The target is a Type I restriction enzyme R protein N-terminal domain-containing protein from Flammeovirgaceae.

Target sequence: MQKLNLPLSKVRTEEKEGKTYIFDPIRKKMLLLTPEEWVRQQFLQMLLGMGFSKNLVGIESGLTVNKRIKRSDLLFYERGGTPFLLVECKSPTVKLSNETFQQVAQYNSKIKAPFICITNGLQHYFCSINFEKGSYEFLKKIPLPCYINKKK

Starting nanobody binder, numbered sequentially along the chain: QVQLVESGGGLVQAGGSLRLSCAASGFTSDNYSVAWFRRAPGKEREFVAAILIKGGFTFYTDSVKGRFTISRDHAKNTVSLQMNSLRPEDTAVYYCAAGDIPGPVAEDYDYWGQGTRVTVSA

A model of the two together, with the target as the first chain:
Amino acid sequence: MQKLNLPLSKVRTEEKEGKTYIFDPIRKKMLLLTPEEWVRQQFLQMLLGMGFSKNLVGIESGLTVNKRIKRSDLLFYERGGTPFLLVECKSPTVKLSNETFQQVAQYNSKIKAPFICITNGLQHYFCSINFEKGSYEFLKKIPLPCYINKKK
Amino acid sequence: QVQLVESGGGLVQAGGSLRLSCAASGFTSDNYSVAWFRRAPGKEREFVAAILIKGGFTFYTDSVKGRFTISRDHAKNTVSLQMNSLRPEDTAVYYCAAGDIPGPVAEDYDYWGQGTRVTVSA
């Protein structure tokens, strides 16, 4: 598998008829392992290892936030069901572009996650949004939802 | 050919305002980003703000948010940086840059202007 610029996790894989499949713990099924799927699953595992809840990740979480399904997206929620972090994943062979940032920002204007991430597994960009001004700020740290940082 | 020309630098007292302009020419589409970087004496270049020309989405570094506003003027093919509530720490040479993404590092940008000096006195 291609090396990425993130802490790699052991993941469940299977080979069938010359093809490699990777387990998706969100959908609970095996998916064809492509370079983009490799990035998405490793990025997901990194965030889960930081305490993000897999029960609060979803394209198909039962919330009708977006009627169009994007396989390269991960959408993380706060415990109350509001969007928190939108992650756009690309293959590590794809150079990130102005169109990538434009599409994610335009999509997030509908989703309204306070944080976005754009990654090809080698370069990673995290931003927060100021909804009143409609502007983004680049972050140096991965933003964490309240349920990870919450004190009783 | 792509050319970027900055203007609007100068000397200003703390608390004051300046508006920098970047005249951009030679682009074949609006599918690019323009950013402002600055270099203080003895420091490395740092990202200040960026704008996606097509969608108008803006990006800022934390230290200038709320004080600086990046904008575009379609009629003049310019990108401006309105700098309010200036501090002595904002003293730097400010560079306009253009590239394929609005990233926060200089290596994300292919085209650079000559720079314009901003001095903020106490």
């Amino acid at each position: 598998m291609q090396k990425l610029n993130l802490p790699l996790s052991k993941v469940r894989t299977e080979e069938k008829e010359g093809k490699t499949y990777i387990f998706d713990p969100i959908r609970k099924k095996m998916l064809l392992l492509t370079p983009e799927e490799w990035v998405r699953q490793q990025f997901l595992q990194m965030l889960l290892g930081m305490g993000f809840s897999k029960n609060l990740v979803g394209i198909e979480s039962g919330l009708t936030v977006n009627k169009r399904i994007k396989r390269s997206d991960l959408l993380f929620y706060e415990r109350g069901g509001t969007p928190f972090l939108l992650v756009e994943c690309k293959s590590p062979t794809v150079k990130l572009s102005n169109e990538t940032f434009q599409q994610v920002a335009q999509y997030n204007s509908k989703i309204k996650a306070p944080f976005i991430c754009i990654t090809n597994g080698l370069q990673h960009y995290f931003c927060s949004i100021n909804f009143e001004k409609g502007s983004y700020e680049f972050l140096k740290k991965i933003p964490l939802p309240c349920y990870i940082n919450k004190k009783k | 050919q792509v050319q970027l020309v900055e203007s609007g630098g100068g000397l200003v007292q703390a608390g004051g305002s300046l508006r920098l302009s970047c005249a951009a020419s030679g682009f074949t589409s609006d599918n690019y980003s323009v950013a402002w970087f600055r270099r203080a004496p003895g420091k490395e270049r740092e990202f200040v703000a960026a704008i996606l020309i097509k969608g108008g989405f803006t990006f800022y570094t934390d230290s200038v948010k709320g004080r600086f506003t990046i904008s575009r003027d379609h009629a003049k093919n310019t990108v401006s940086l309105q700098m309010n509530s200036l501090r002595p720490e904002d003293t730097a040479v400010y560079y306009c840059a253009a590239g394929d993404i609005p990233g926060p590092v200089a290596e994300d940008y292919d085209y650079w202007g000559q720079g314009t000096r901003v001095t903020v006195s106490a």

All structures and binding effects here are computed estimates that only experiments could confirm.

## Variant 1

In the incumbent (the best design so far), CDR1 Asn31 grazes target Asn98, while CDR3 Asp100 forms a salt bridge with target Lys95 and a backbone hydrogen bond with Asn98. How do Asn31Asp and Asp100Glu together alter binding?

Prediction: They erode it severely, and the starting design stays. The binder cannot be placed reliably, and this pair alone does not reveal which change is responsible.

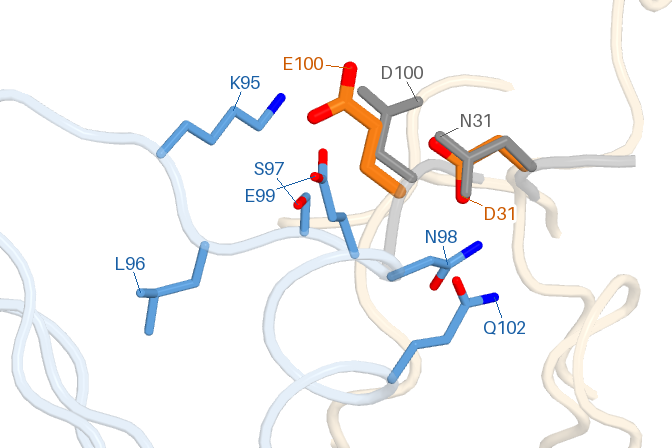
Asn31Asp and Asp100Glu near target Lys95, Asn98 and Glu99, with old side chains gray, new ones orange and target residues blue. Throughout, dashed lines are the polar contacts of just the one model drawn; the text follows the consensus of the predictions, so the two can differ.

## Variant 2

Would Asp100Glu alone, at the binder position that holds target Lys95 and Asn98, make binding any different from the incumbent's?

Prediction: Yes, much weaker, again with no dependable pose. Glutamate keeps the charge but adds a methylene group, so side-chain geometry probably matters here. This change could by itself account for the previous result.

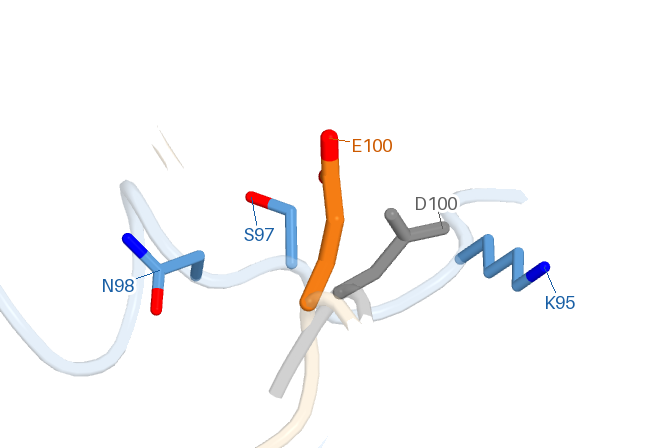
Asp100Glu overlaid on the incumbent's pose, beside target Lys95, Ser97 and Asn98.

## Variant 3

Binder Phe57 in CDR2 rests against target helix residues Gln102, Ala105 and Gln106, and Gly103 in CDR3 skims target Tyr125 and Phe138. What do Phe57Tyr and Gly103Ser do to binding?

Prediction: They improve it, and both enter the incumbent. Tyr57 keeps Gln102 and Ala105 but trades Gln106 for target Tyr136, while Ser103 stays as peripheral as the glycine. The backbone of binder Lys54 gains a hydrogen bond to Gln102. Tyrosine may bridge the target's helix and strand better, though neither change is tested alone.

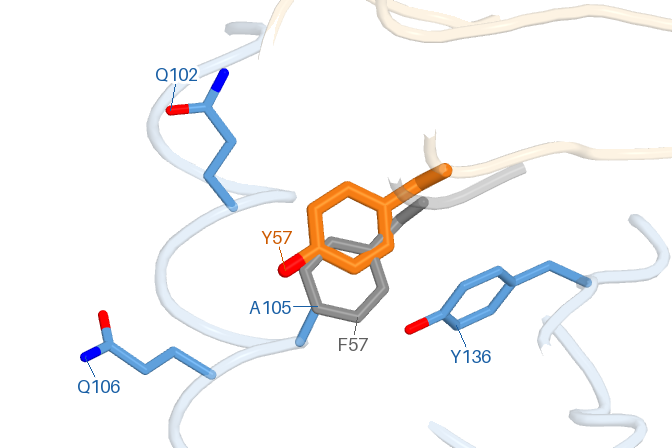
Phe57Tyr among target Gln102, Ala105, Gln106 and Tyr136.

## Variant 4

Binder Asn31 now hydrogen-bonds to target Glu99 and, through its backbone, to target Asn98. What is the expected effect of Asn31Arg?

Prediction: It is expected to diminish binding greatly, and it is dropped. Arg31 lies against Glu99 and forms a salt bridge, and binder Tyr60 gains a backbone hydrogen bond with target Phe138, but the bond to Asn98 disappears. An added charge pair may not repay that loss and the cost of restraining a long side chain.

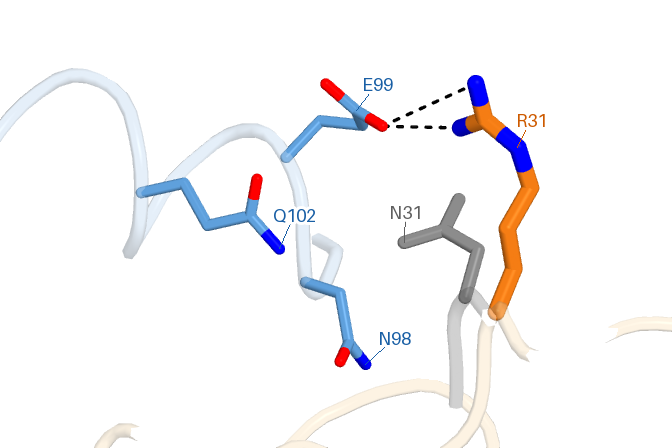
Asn31Arg beside target Asn98, Glu99 and Gln102.

## Variant 5

Pro102 in the binder's CDR3 sits against target Asn98 and Phe101. Does Pro102Gln weaken binding?

Prediction: Yes, sharply, so the incumbent stands. No trustworthy complex emerges. A longer, polar side chain is plausibly a poor match for this aromatic part of the target.

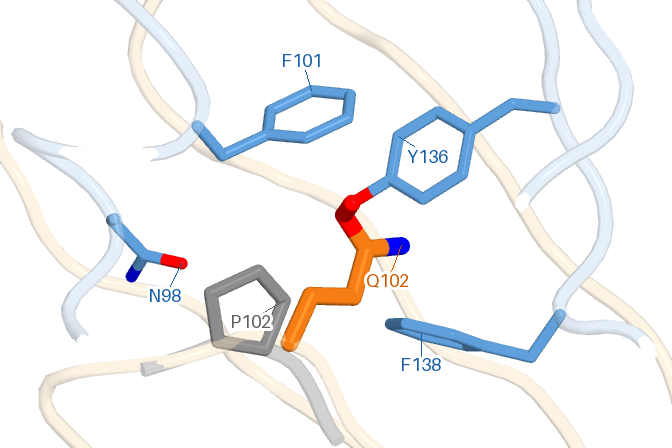
Pro102Gln with target Asn98, Phe101, Tyr136 and Phe138.

## Variant 6

Binder Lys54 in CDR2 uses its backbone to hydrogen-bond to target Gln102. Is it true that Lys54Ser leaves binding unaffected?

Prediction: No, binding drops, and lysine stays. Ser54 also hydrogen-bonds to Gln102, so the contacts offer no clear explanation.

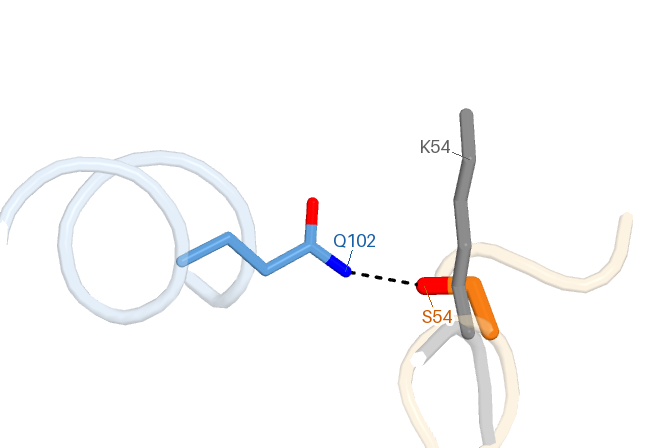
Lys54Ser next to target Gln102.

## Variant 7

Binder Thr58 in CDR2 pairs backbone to backbone with target Tyr136, and Pro104 in CDR3 leans on target Phe138. How do Thr58His and Pro104Tyr affect binding?

Prediction: They erode it heavily, and neither is kept. The binder's placement becomes uncertain. Replacing a compact proline with a large aromatic group may crowd Phe138 or reshape the loop, but histidine could also disturb the strand pairing.

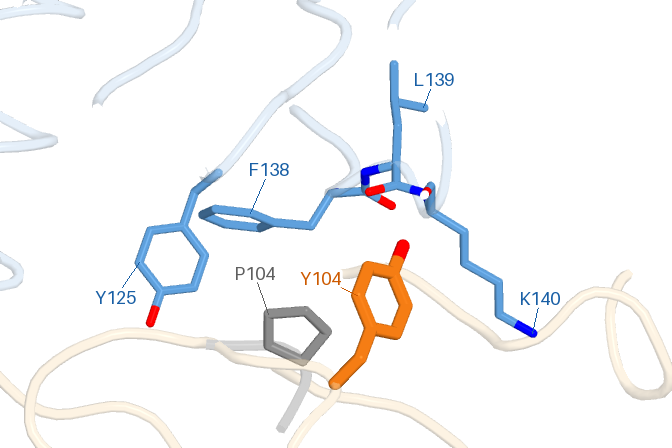
Pro104Tyr near target Tyr125, Phe138, Leu139 and Lys140.

## Variant 8

In the binder's CDR3, Ile101 nestles among target Leu96, Ser97, Phe101 and Tyr125, while Pro104 meets target Phe138. With Ile101Met and Pro104Leu, would the binder hold the target any differently?

Prediction: Yes, far more weakly, and the pair is discarded. There is no reliable pose to inspect. Both replacements are nonpolar, which suggests that this patch needs shape or rigidity as well as hydrophobicity, though their effects cannot be separated.

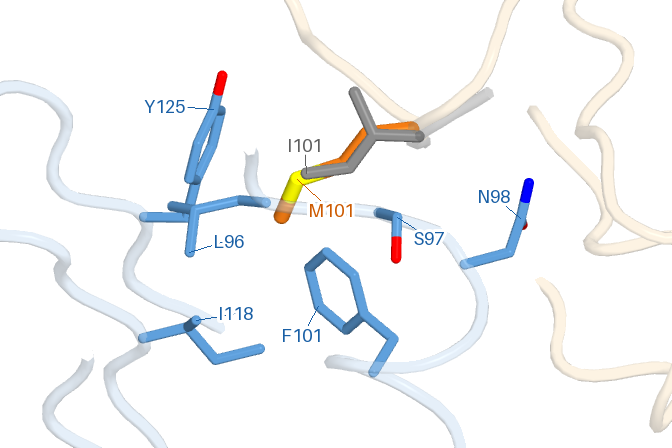
Ile101Met among target Leu96, Ser97, Phe101 and Tyr125.

## Variant 9

Binder Asn31 hydrogen-bonds to target Asn98 and Glu99, and binder Pro104 touches target Phe138. Briefly, what do Asn31Leu and Pro104Leu mean for binding?

Prediction: They impair it greatly, leaving the incumbent in place. The model settles on no convincing complex. Leucine cannot make asparagine's side-chain hydrogen bonds, and Pro104Leu is again a suspect, but either could be responsible.

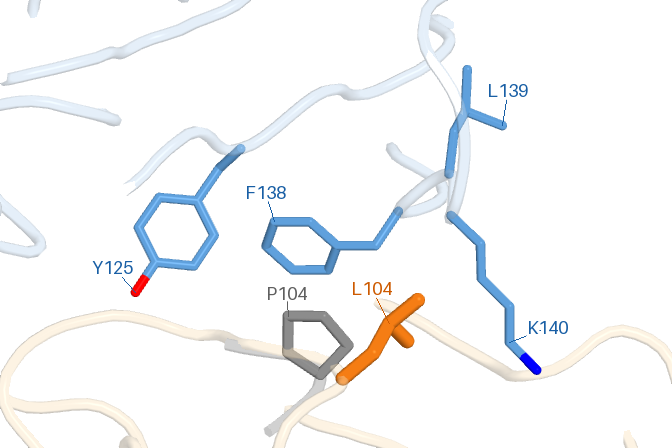
Pro104Leu beside target Tyr125 and Phe138.

## Variant 10

Binder Ser33 in CDR1 hydrogen-bonds to target Asn98, and binder Tyr57 lies across target Gln102, Ala105 and Tyr136. What should be expected from Ser33Asp with Tyr57Glu?

Prediction: Binding is expected to fall steeply, and both are rejected. With the pose unresolved, one possible reason is that aromatic packing is lost while carboxylates, which are costly to strip of water, arrive beside uncharged target residues.

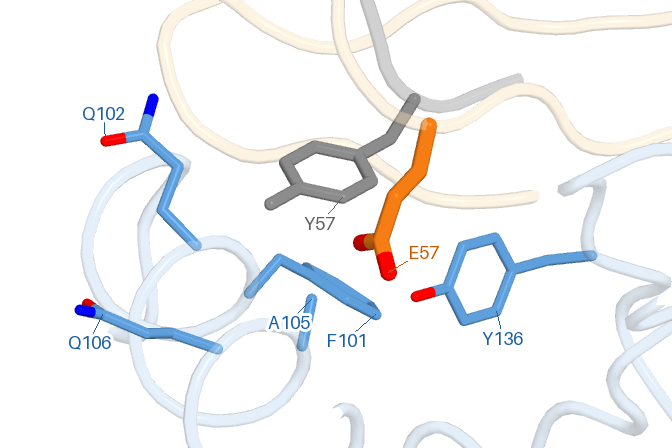
Tyr57Glu overlaid on the incumbent's pose, near target Gln102, Ala105 and Tyr136.

## Variant 11

The ring of binder Pro102 contacts target Asn98 and Phe101. Does Pro102Val weaken binding?

Prediction: No, it strengthens it, and Val102 joins the incumbent. Its backbone hydrogen-bonds to Asn98 and it presses against target Phe138, although binder Leu52 loses contact with target Gln102. Unlike proline, valine has a backbone NH to donate, so it probably gains by adding this bond while remaining small and nonpolar.

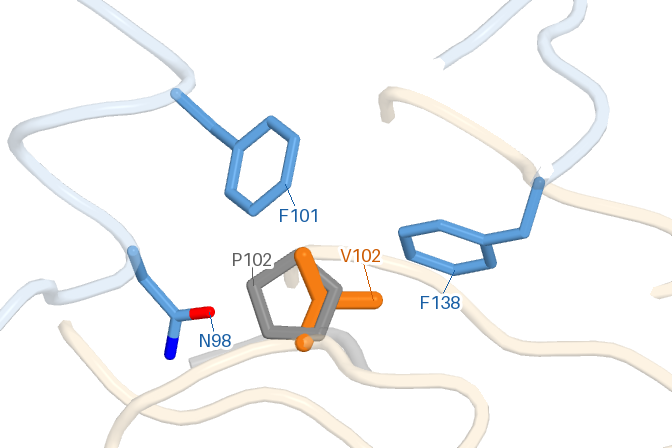
Pro102Val with target Asn98, Phe101 and Phe138.

## Variant 12

Binder Ile101 now fits against target Leu96, Ser97 and Tyr125. Is it true that Ile101Glu makes no difference to binding?

Prediction: No, binding drops drastically, and isoleucine is retained. No credible bound arrangement is found. Burying a negative charge in this largely nonpolar patch is the likely cost.

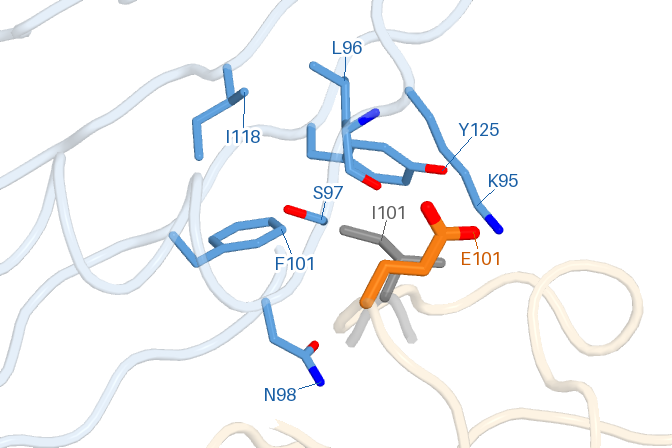
Ile101Glu among target Leu96, Ser97, Phe101, Ile118 and Tyr125.

## Variant 13

In the binder's CDR3, Gly99 and Asp100 both bond to target Asn98 through their backbones, and Asp100 pairs with target Lys95. How does binding respond to Gly99Lys with Asp100Glu?

Prediction: It erodes severely, and neither change carries forward. Glu100 keeps the salt bridge and backbone bonds, but Lys99 only brushes Asn98. Hydrogen bonds from binder Asn31 to Asn98 and from binder Asp108 to target Tyr125 also vanish. The larger residues may distort the surrounding network. Since Asp100Glu fares poorly alone, lysine's share is unclear.

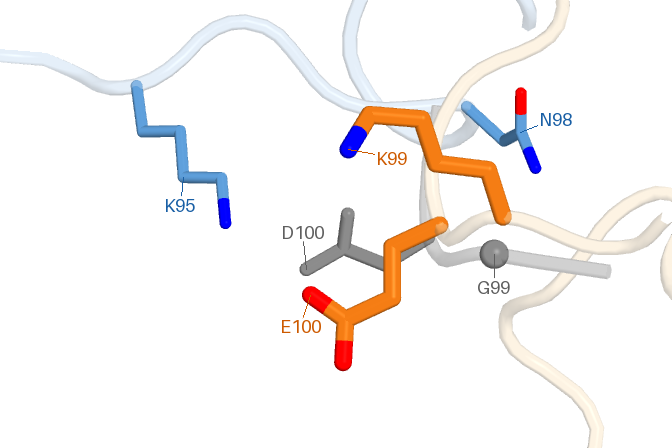
Gly99Lys and Asp100Glu beside target Lys95 and Asn98.

## Variant 14

Binder Ser33 now makes only glancing contact with target Asn98. Would Ser33Leu make binding differ from the incumbent's?

Prediction: Yes, it is weaker, so serine stays. Leu33 hardly engages Asn98 either, but its bulk seems to shift other contacts. Binder Leu52 and Val102 gain packing against target Gln102 and Asn98, respectively. Meanwhile, binder Asn31 loses its bond to Asn98, and binder Tyr57 and Ile101 lose their respective contacts with target Gln102 and Ser97.

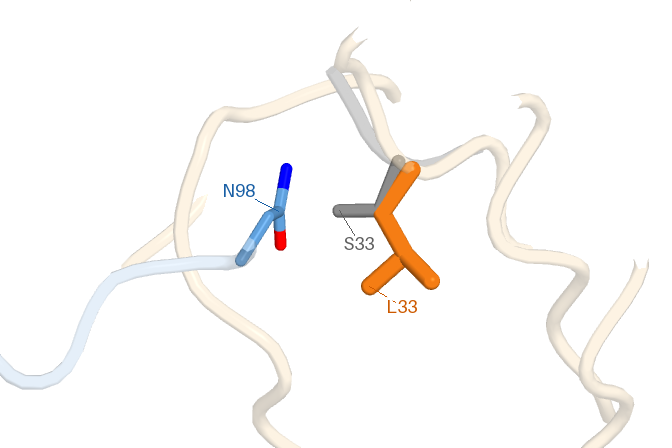
Ser33Leu next to target Asn98.

## Variant 15

Binder Phe59 in CDR2 is surrounded by target Phe101, Cys127, Tyr136 and Phe138. In short, what does Phe59Pro do to binding?

Prediction: It impairs it greatly and is not adopted. The binder has no well-defined placement. Proline removes the aromatic ring from a hydrophobic cluster and probably bends the binder strand that pairs with Tyr136.

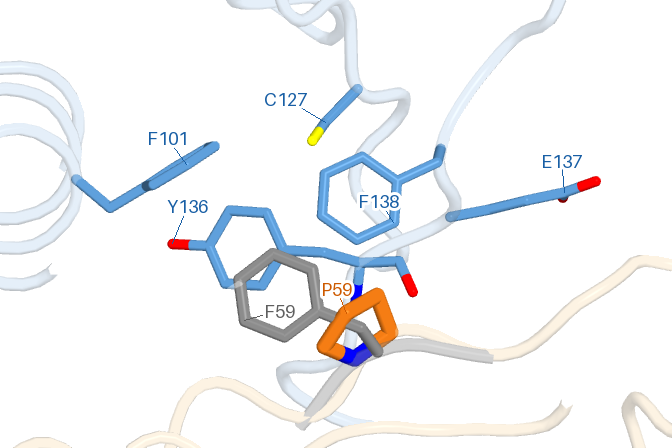
Phe59Pro overlaid on the incumbent's pose, among target Phe101, Cys127, Tyr136 and Phe138.

## Variant 16

In the binder's CDR2, Leu52 touches target Asn98 and Phe101, while Tyr57 covers target Gln102, Ala105 and Tyr136. What effect is expected from Leu52Ile with Tyr57Arg?

Prediction: They are expected to diminish binding sharply, and the incumbent holds. The pose is too uncertain to read. As with glutamate, a charged residue at position 57 may substitute poorly for the ring, but neither is tested alone, and isoleucine's different branching could also matter.

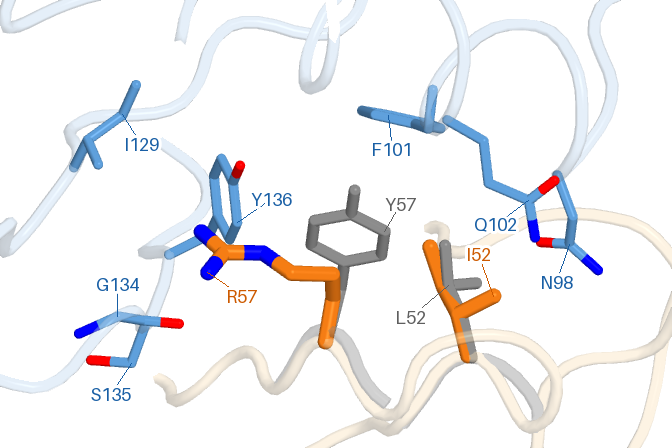
Leu52Ile and Tyr57Arg overlaid on the incumbent's pose, near target Asn98, Phe101, Gln102 and Tyr136.

## Variant 17

Binder Val102 contacts target Phe138 and makes a backbone hydrogen bond to target Asn98. Does Val102Phe weaken binding?

Prediction: Yes, by a wide margin, so valine remains. The complex cannot be modelled with confidence. Together with the glutamine result, this suggests room for a compact residue but not a larger one, whether polar or nonpolar.

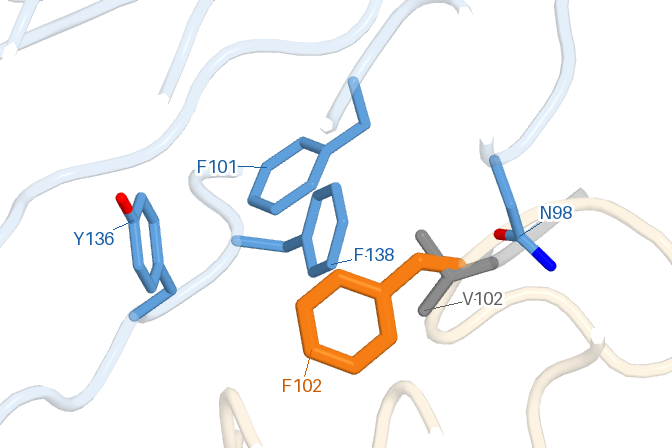
Val102Phe with target Asn98, Phe101, Tyr136 and Phe138.

## Variant 18

Binder Pro104 rests against target Tyr125 and Phe138. Is it true that Pro104Phe leaves binding as it is?

Prediction: No, binding falls steeply, and proline stays. No dependable pose results. This variant isolates position 104 and suggests that proline's small size or its restraint on the loop matters, consistent with the paired tyrosine and leucine changes.

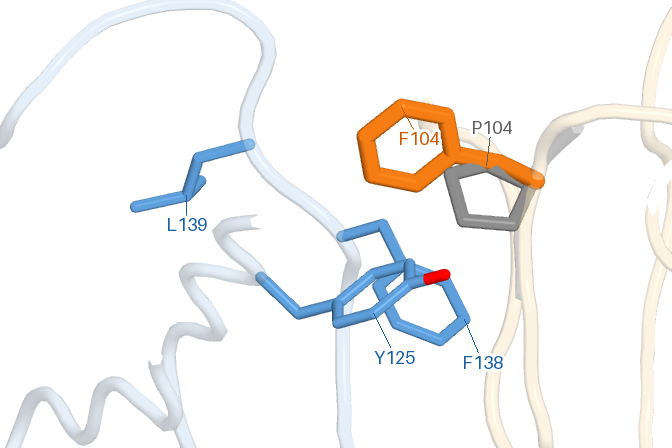
Pro104Phe overlaid on the incumbent's pose, beside target Tyr125, Phe138 and Leu139.

## What the predictions favor

The best design carries Phe57Tyr, Pro102Val and Gly103Ser. It is predicted to bind far better than the start, with a confidently modelled interface.

Final sequence: QVQLVESGGGLVQAGGSLRLSCAASGFTSDNYSVAWFRRAPGKEREFVAAILIKGGYTFYTDSVKGRFTISRDHAKNTVSLQMNSLRPEDTAVYYCAAGDIVSPVAEDYDYWGQGTRVTVSA

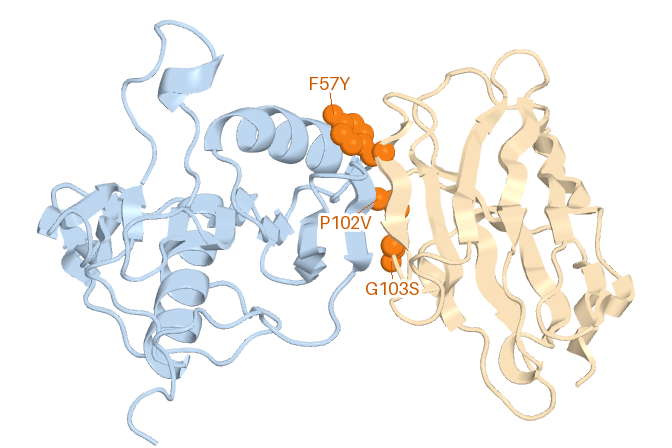
The final complex, with the target pale blue, the binder pale orange and side chains that differ from the start as orange spheres.

The predictions favor a binder that covers the target's aromatic Phe101, Tyr125, Tyr136 and Phe138 with closely fitting side chains. In CDR2, that means Leu52 and aromatic rings at 57 and 59, with the backbones of binder Thr58 and Tyr60 paired to target Tyr136. In CDR3, it means isoleucine at 101, compact valine at 102 and proline at 104. Tyr57 and Ser103 are supported only as a pair.

The favored polar contacts center on target Asn98, which bonds to the backbones of binder Asn31, Gly99, Asp100 and Val102. Salt bridges join binder Asp100 to target Lys95 and binder Lys65 to target Glu137. The binder also fares better keeping a small serine at 33 and lysine at 54.

The predictions disfavor lengthening binder Asp100, putting a negative charge at 101, adding bulk at 33, 102 or 104, and placing proline at 59. Even a new salt bridge, as binder Arg31 shows, can accompany much weaker predicted binding when a bond to target Asn98 is lost.